Client: The target is the major tail protein, or possibly one domain of it: MAKVFNVYKKTGKKVVTEQPSPVTITGLTAETEYAKGYYQVTAIEDGKPESSKVDVPAFTTTATAG

The starting antibody Fv, numbered sequentially along each chain, is: VH: QVQLVQSGAEVKKPGSSVKVSCKASGGSFSSYDISWVRQAPGQGLEWMGGINPASGSTNYAQKFQGRVTITADESTSTAYMELSSLRSEDTAVYYCAREEMVYLAFDFWGQGTLVTVSS VL: DIVMTQSPDSLAVSLGERATINCKSSQSPPPGSFIIYFLAWYQQKPGQPPKLLIYWVVNRQSGVPDRFSGSGSGTDFTLTISSLQAEDVAVYYCQQDDNDLFTFGQGTKVEIK

Backbone model:
Amino acid sequence: MAKVFNVYKKTGKKVVTEQPSPVTITGLTAETEYAKGYYQVTAIEDGKPESSKVDVPAFTTTATAG
Amino acid sequence: QVQLVQSGAEVKKPGSSVKVSCKASGGSFSSYDISWVRQAPGQGLEWMGGINPASGSTNYAQKFQGRVTITADESTSTAYMELSSLRSEDTAVYYCAREEMVYLAFDFWGQGTLVTVSS
Amino acid sequence: DIVMTQSPDSLAVSLGERATINCKSSQSPPPGSFIIYFLAWYQQKPGQPPKLLIYWVVNRQSGVPDRFSGSGSGTDFTLTISSLQAEDVAVYYCQQDDNDLFTFGQGTKVEIK
């Protein structure tokens, strides 16, 4: 069974719902640093409850593609 | 203190089958997928397939599809990998490994089982 | 099918010097997005099973010394050992998944010069 992932903002707002890997976060501000834990990931697999949240490491977005 | 303990080394003839066991302890067996990864002498790691013990669902690398069967027994916390139609190229150390679901990485490994296929 | 290509195949590094191992993924992110790369690094010492060092490109697994660090840019990923110790002699593998299919790089052997 393929695993799917949820992504949450630290505030608890879900911004990605049940997507298989690779997991992509969109709508981000270009050239912006996002701190560790600003986003958190959980996993769901059949027969198991949703996992605990794991902090996404700090990252910096690049310029918009262009 | 999660542990994965595998069955002992095996010597097999070409054309036969081998079944390797992997007993888990120190954690919730059904909460983690178990994968099998092999390593031929002097070679790299090769993922073979895995199982979700909670559902029994399996996934196999295309190279092994049709020759490998992975099963799990929740009552004994044991996963099994059976490889059929053995060839000399199947001589390798076979590892079981526990997958941490959110990491998509193998956080605990068994000690490995040497399977030697020779005439 | 993700292909994970490591470089170099082997390297020799003096004790206390920096070792750098590269891994390139064939999986590219869509433009204008951030992809969560489920990329891991493993250490395998002679006669032992692999040991998880790094998950999600940069996160050290519990109990892994802080001289080990991971980084990535685009599809290029790096494992760095800031000050090589004798016990770090091993083969290092990167690994990624694509929808429950796992792929390892071919490995990089690290030796003491």
């Amino acid at each position: 069974m393929a695993k799917v992932f949820n992504v949450y903002k630290k505030t608890g707002k879900k911004v990605v719902t049940e997507q298989p890997s690779p997991v992509t976060i969109t709508g981000l501000t270009a050239e912006t640093e996002y701190a560790k834990g600003y986003y958190q990931v959980t996993a769901i697999e059949d027969g198991k409850p949703e996992s605990s949240k794991v902090d996404v490491p700090a990252f910096t977005t690049t310029a918009t593609a262009g | 203190q999660v542990q994965l303990v595998q069955s002992g080394a095996e010597v097999k003839k070409p054309g036969s089958s081998v079944k390797v066991s992997c007993k888990a302890s120190g954690g919730s067996f059904s909460s983690y997928d178990i994968s099998w990864v092999r390593q031929a002498p002097g070679q790299g790691l090769e993922w073979m397939g895995g199982i979700n013990p909670a559902s029994g669902s399996t996934n196999y690398a295309q190279k092994f599809q049709g020759r490998v069967t992975i099963t799990a027994d929740e009552s004994t916390s044991t996963a099994y990998m059976e490889l059929s139609s053995l060839r000399s190229e199947d001589t390798a150390v076979y590892y079981c490994a526990r997958e941490e679901m959110v990491y998509l990485a193998f956080d605990f490994w068994g000690q490995g089982t040497l399977v030697t296929v020779s005439s | 099918d993700i292909v994970m290509t490591q470089s170099p195949d082997s390297l020799a590094v003096s004790l206390g010097e920096r070792a750098t191992i590269n891994c390139k993924s064939s999986q590219s992110p869509p433009p204008g997005s951030f992809i969560i790369y489920f990329l891991a690094w493993y250490q395998q010492k002679p006669g032992q099973p692999p040991k998880l060092l790094i998950y999600w490109v940069v996160n050290r697994q519990s109990g892994v010394p802080d001289r080990f660090s991971g980084s990535g840019s685009g599809t290029d990923f790096t494992l760095t050992i800031s000050s090589l110790q004798a016990e770090d002699v091993a083969v290092y593998y990167c690994q990624q998944d694509d929808n429950d299919l796992f792929t390892f790089g071919q490995g990089t052997k690290v030796e003491i010069k």

Consultant: Every structure and binding effect here is computed rather than measured.

Client: The first design combines heavy-chain Asp33Tyr and light-chain Pro31Phe. Asp33 forms salt bridges with target Lys3 and Lys48, close to Glu45, and Pro31 rests on target Ala65. What happens?

Consultant: Computed binding goes down, so the start remains the reference. Phe31 adds target Thr64, but Tyr33 only packs against Glu45, and heavy-chain Asn52 and Ala54 lose their contacts. Losing the salt bridges is a plausible cause, though neither substitution is tested alone.

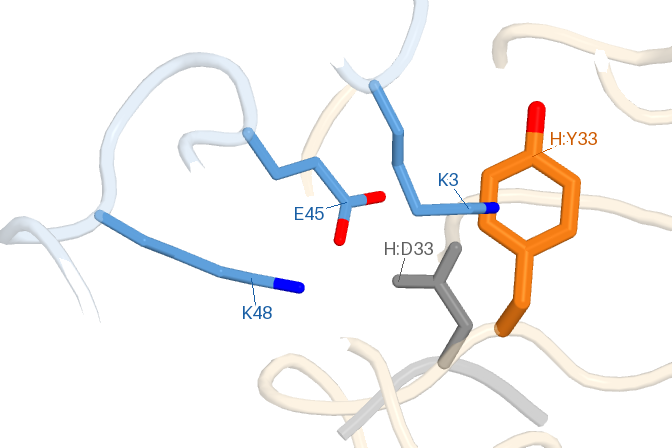
Heavy-chain Asp33Tyr near target Lys3, Glu45 and Lys48, with the old side chain gray, the new one orange and target residues blue. Throughout, dashed lines are the polar contacts of just the one model drawn; a bond that most other predictions lack is treated as absent in the text.

Client: What about heavy-chain Asn52Asp? This CDR-H2 asparagine lies against target Glu45 and hydrogen-bonds to the Asp46 backbone.

Consultant: Predicted binding is about the same. Aspartate gains a salt bridge with Lys48 but loses the hydrogen bond and puts a negative charge beside Glu45, so the effects may cancel.

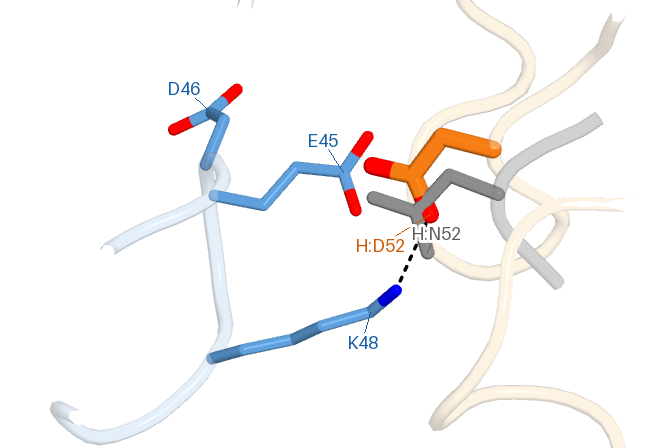
Heavy-chain Asn52Asp with target Glu45, Asp46 and Lys48.

Client: Heavy-chain Ser57 touches target Met1 and hydrogen-bonds to its backbone. How does Ser57Met fare?

Consultant: It is predicted to be harmless, but no improvement. Methionine keeps the contact without the hydrogen bond, suggesting that this bond to the target's terminus is worth little.

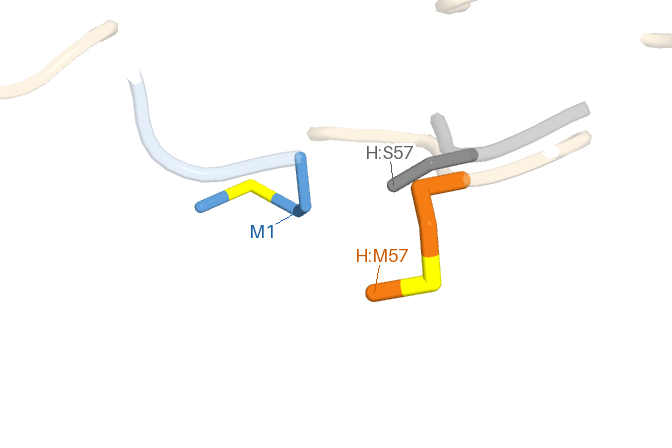
Heavy-chain Ser57Met with target Met1.

Client: And heavy-chain Ala54Asp, where alanine sits against target Gly47?

Consultant: The calculation is indifferent. Aspartate still meets Gly47 and forms no salt bridge, so its charge apparently goes unused.

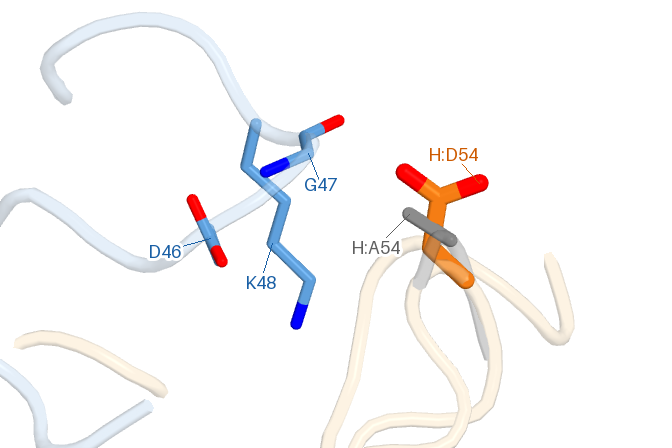
Heavy-chain Ala54Asp with target Asp46, Gly47 and Lys48.

Client: In CDR-L3, light-chain Asp100 touches target Ala2 and holds Lys3 through a salt bridge and a hydrogen bond to its backbone. What does Asp100Asn do?

Consultant: Computed binding goes up, and this becomes the reference. Asn100 bonds to the target's Met1 backbone instead, while heavy-chain Met101 gains a backbone hydrogen bond to Lys3 and contact with Ile44. Heavy-chain acids already pair with Lys3 in the starting design, so another may cost more to strip of water than it returns.

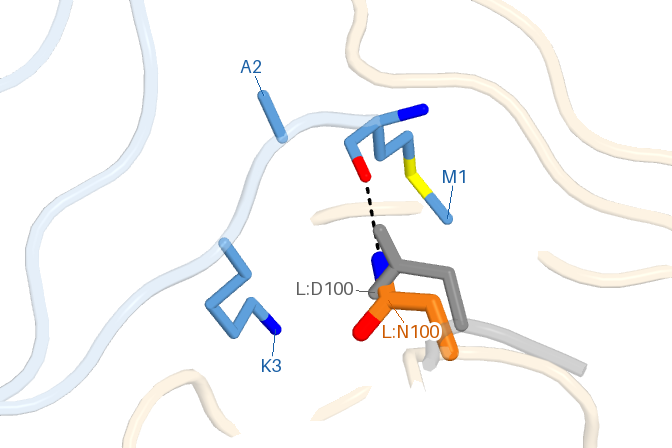
Light-chain Asp100Asn with target Met1, Ala2 and Lys3.

Client: Besides that backbone bond, heavy-chain Met101 in CDR-H3 now packs against target Ala43, Ile44, Glu45 and Lys48. What about Met101Arg?

Consultant: Computed binding hardly moves. Arginine forms a salt bridge with Glu45 and bonds to the Pro49 backbone, but gives up Ala43 and Ile44 and approaches positive Lys48. Again, this mixed-charge loop seems to offset what a new charge gains.

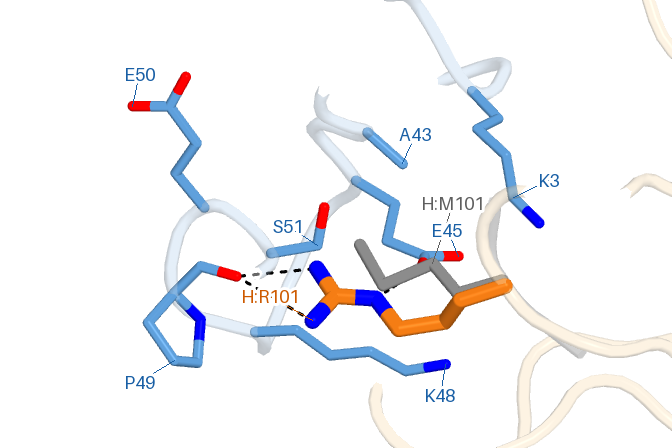
Heavy-chain Met101Arg with target Lys3, Ala43, Glu45, Lys48 and Pro49.

Client: Heavy-chain Gly50 only grazes target Met1. How does Gly50Tyr compare?

Consultant: It is predicted to be neutral. The ring merely brushes target Glu45, probably too little contact to matter, and heavy-chain Ser57 loses its bond to Met1.

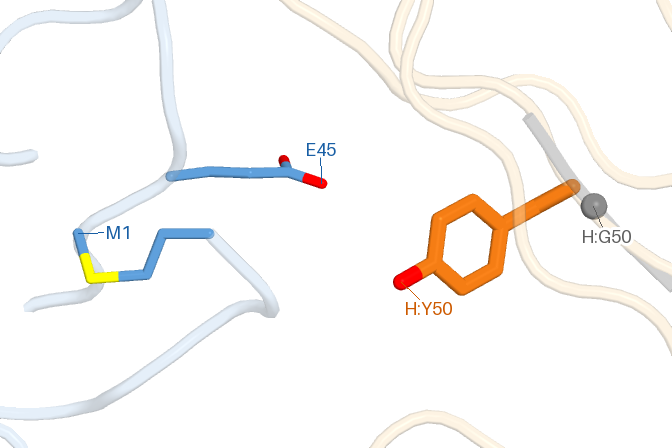
Heavy-chain Gly50Tyr with target Met1 and Glu45.

Client: Light-chain Asn99 hydrogen-bonds to target Ser21 through its backbone. What happens with Asn99His?

Consultant: The calculation shows no preference, so the reference still carries only light-chain Asp100Asn. Histidine keeps those bonds, adds another to Ser21 and touches Pro20, while heavy-chain Met101 loses some packing. The backbone may be doing most of the work here.

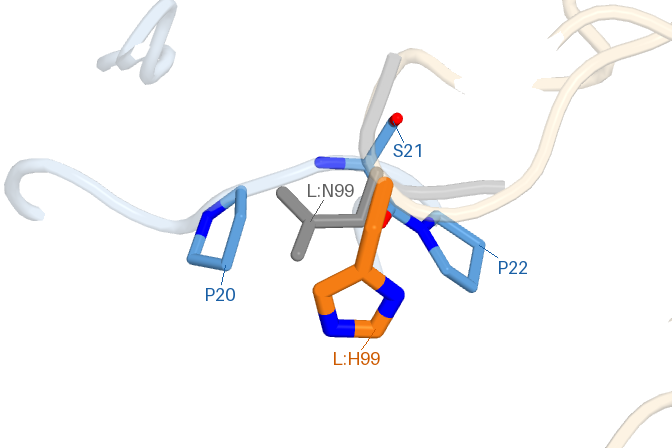
Light-chain Asn99His with target Pro20, Ser21 and Pro22.

Client: Consider light-chain Phe34His with Asp97Asn. Phe34, in CDR-L1, pairs its backbone with target Ile25 and leans on Phe59, and Asp97 hydrogen-bonds to target Ser21.

Consultant: This design is predicted to bind more tightly, and both substitutions join the reference. Both positions keep their contacts. Nearby, light-chain Ile35 reaches target Pro22 and Ile36 reaches Val56, while heavy-chain Tyr103 gains Val54 and Met101 sheds packing. Asparagine may suit uncharged Ser21 by bonding without burying a charge, but the credit cannot be divided.

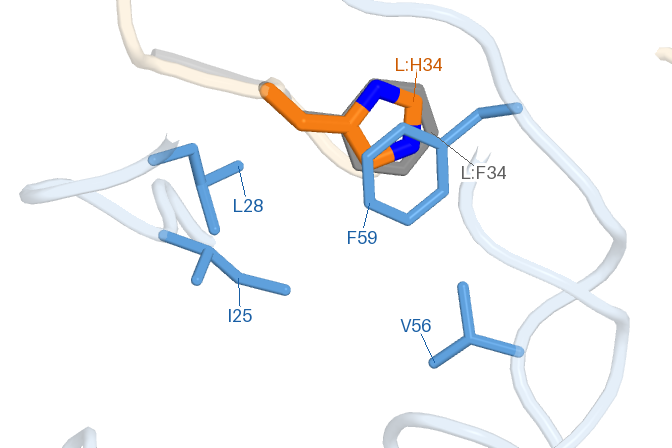
Light-chain Phe34His with target Ile25, Leu28, Val56 and Phe59.

Client: Light-chain Asn100 now touches target Ala2 and bonds to the Lys3 backbone. What about Asn100Phe?

Consultant: That is expected to hurt. The ring packs against Ala2 and Pro20, but cannot make the hydrogen bond. Taken with the aspartate result, this suggests that the position prefers a polar, uncharged side chain.

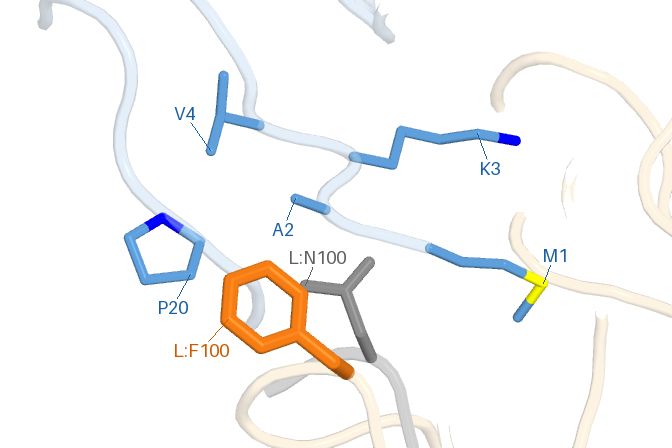
Light-chain Asn100Phe with target Ala2, Lys3 and Pro20.

Client: What about heavy-chain Tyr32Asn plus light-chain Asn97Arg? Tyr32 only skims target Lys48, and Asn97 bonds to target Ser21.

Consultant: Computed binding goes down sharply. Asn32 remains peripheral, whereas Arg97 loses the Ser21 bond and brings positive charge near target Lys3. Light-chain Phe38 also loses Ser21 and Pro22. Repulsion and disturbed packing make arginine the likelier cause, though the heavy-chain substitution may contribute.

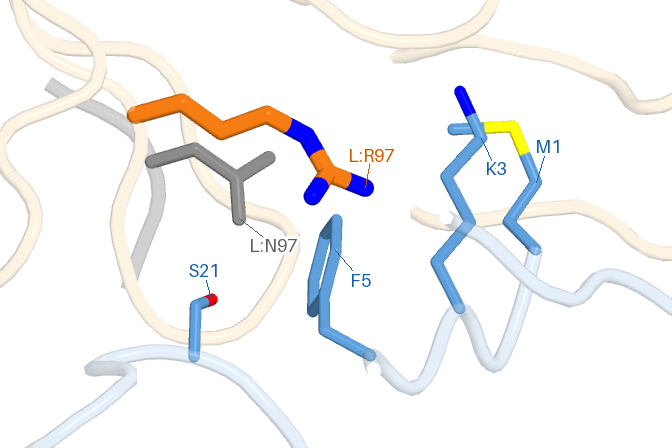
Light-chain Asn97Arg with target Lys3, Phe5 and Ser21.

Client: Another design pairs light-chain Gly32Tyr and Asn99Asp. Both original residues bond through their backbones, Gly32 to target Gly27 and Leu28, and Asn99 to target Ser21.

Consultant: The pair is disfavored by the calculation. Those bonds survive and Tyr32 adds target Ala30, so the contacts do not explain the drop. The loop may need glycine's flexibility, or the added charge may be costly.

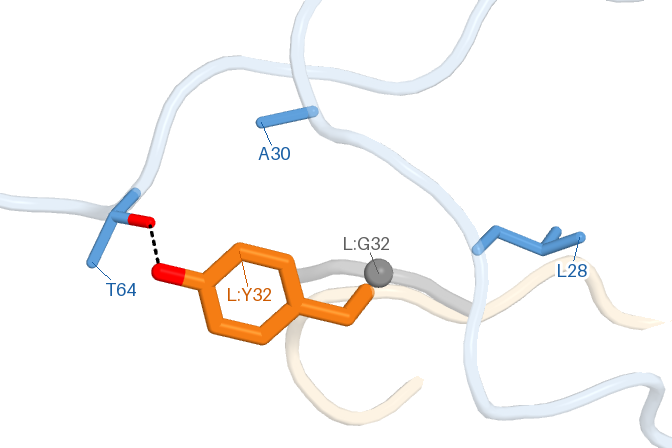
Light-chain Gly32Tyr with target Leu28, Ala30 and Thr64.

Client: And light-chain His34Val with Asn97His? His34 engages target Ile25 and Phe59, while Asn97 holds target Ser21.

Consultant: This design is predicted to bind more weakly, although Val34 adds target Leu28 and His97 gains a backbone bond to Ser21. The contacts give no clear reason. Perhaps position 34 prefers a ring, or position 97 a compact side chain.

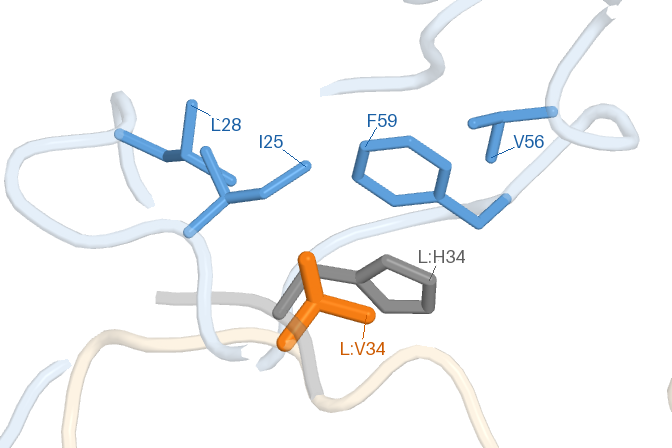
Light-chain His34Val with target Ile25, Leu28, Val56 and Phe59.

Client: How about heavy-chain Ser31Gly with light-chain Asn59Phe? Ser31 bonds to target Lys48 through its backbone, and Asn59 hardly reaches target Pro57.

Consultant: Computed binding stays about level. Glycine preserves the bond, which needs no side chain. Phe59 on the light chain packs against target Lys36 and Pro57, perhaps too peripherally to help.

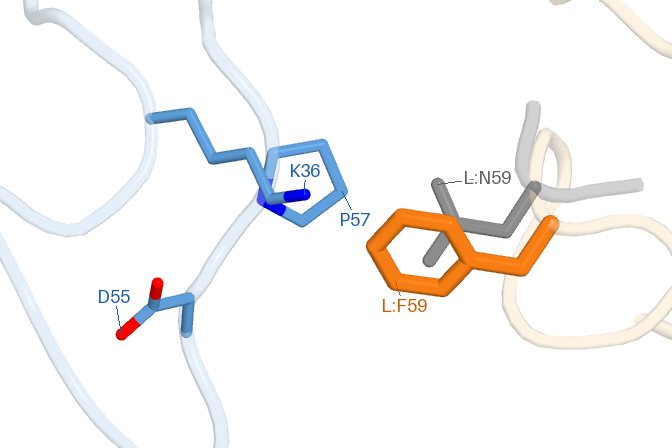
Light-chain Asn59Phe with target Lys36, Asp55 and Pro57.

Client: Heavy-chain Asn52 still lies against target Glu45 and bonds to the Asp46 backbone. What does Asn52His do?

Consultant: It is predicted to be harmful. Histidine keeps both interactions and touches target Lys48, but heavy-chain Asp33 loses its salt bridge to that lysine, and Ala54 loses Gly47 and Lys48. Since the smaller aspartate is tolerated, the ring probably crowds its neighbors.

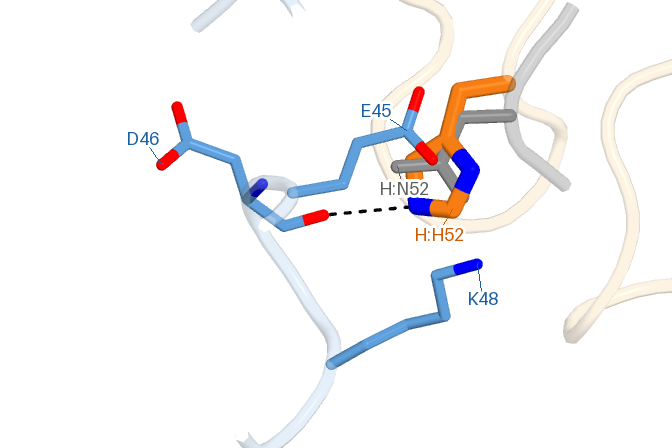
Heavy-chain Asn52His with target Glu45, Asp46 and Lys48.

Client: Consider heavy-chain Asp33Glu with Ala54Leu. Asp33 pairs with target Lys48 near Glu45, and Ala54 rests against target Gly47 and Lys48.

Consultant: The calculation strongly disfavors this. Glu33 loses the salt bridge yet stays near negative Glu45, Leu54 keeps only Gly47, and heavy-chain Ser55 loses target Asp46. The longer side chains may push this loop out of place, though their effects cannot be separated.

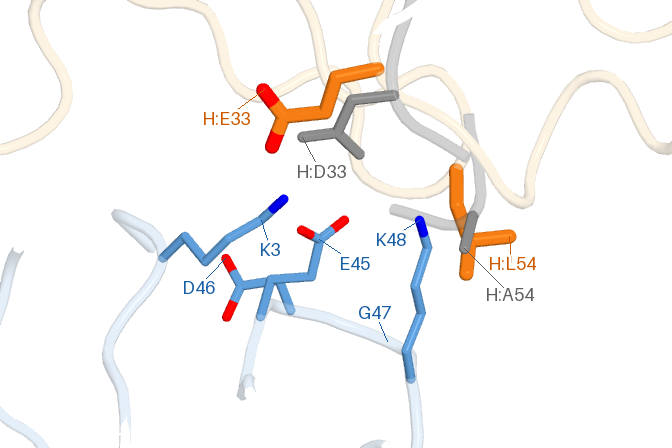
Heavy-chain Asp33Glu and Ala54Leu with target Glu45, Asp46, Gly47 and Lys48.

Client: Light-chain Asp98 makes only glancing contact with target Ser21 and Pro22. What about Asp98His?

Consultant: It is expected to help and becomes the reference. His98 packs against Pro22. In CDR-L1, light-chain Pro30 gains target Pro22 and Thr24, and Ser33 gains a backbone bond with Ile25. A ring likely suits the proline's nonpolar surface better than a carboxylate does.

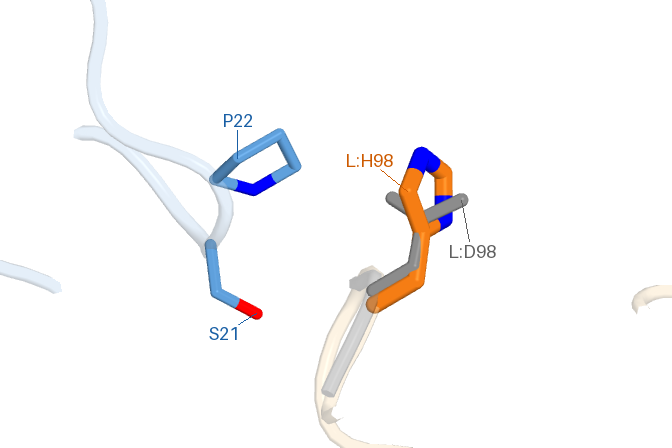
Light-chain Asp98His with target Ser21 and Pro22.

Client: Which design is best overall?

Consultant: That one, with light-chain Phe34His, Asp97Asn, Asp98His and Asp100Asn and an unchanged heavy chain. It is predicted to bind far more tightly than the start, with a confidently modelled interface: VH: QVQLVQSGAEVKKPGSSVKVSCKASGGSFSSYDISWVRQAPGQGLEWMGGINPASGSTNYAQKFQGRVTITADESTSTAYMELSSLRSEDTAVYYCAREEMVYLAFDFWGQGTLVTVSS VL: DIVMTQSPDSLAVSLGERATINCKSSQSPPPGSHIIYFLAWYQQKPGQPPKLLIYWVVNRQSGVPDRFSGSGSGTDFTLTISSLQAEDVAVYYCQQNHNNLFTFGQGTKVEIK

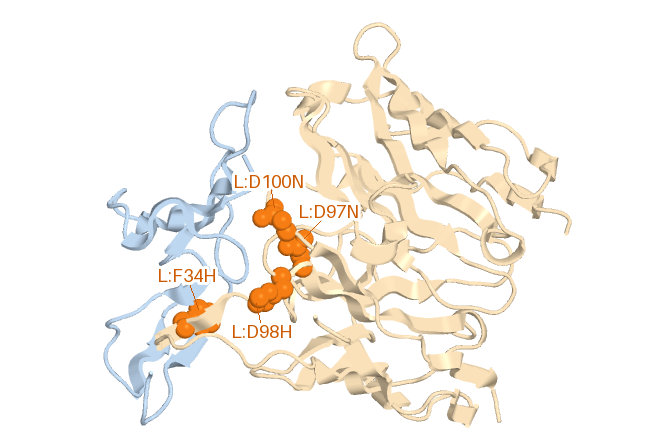
The final complex, with the target pale blue, the binder pale orange and side chains that differ from the start as orange spheres.

Client: So what does this target want from a binder?

Consultant: The predictions favor backbone pairing supported by hydrophobic packing. Light-chain Ser33, His34 and Ile36 pair with the target strand at Ile25 and Val23. Light-chain Phe38 and Trp56, with heavy-chain Val102, Tyr103 and Leu104, cover target Phe5, Val23, Val41, Val54 and Pro57, although these binder side chains are never varied.

In CDR-L3, the predictions favor uncharged residues: compact amides at light-chain 97 and 100 to bond with target Ser21 and the Lys3 backbone, and histidine at 98 against Pro22. They favor keeping acids where they meet lysines from the heavy chain, Asp33 with target Lys48 and Glu99 with Lys3.

They argue against larger side chains at heavy-chain 33, 52 and 54, phenylalanine at light-chain 100, and probably positive charge at light-chain 97, with evidence from paired substitutions being less certain. New charges facing the target's Glu45 to Lys48 loop bring no predicted gain, and extra contacts alone do not reliably improve computed binding.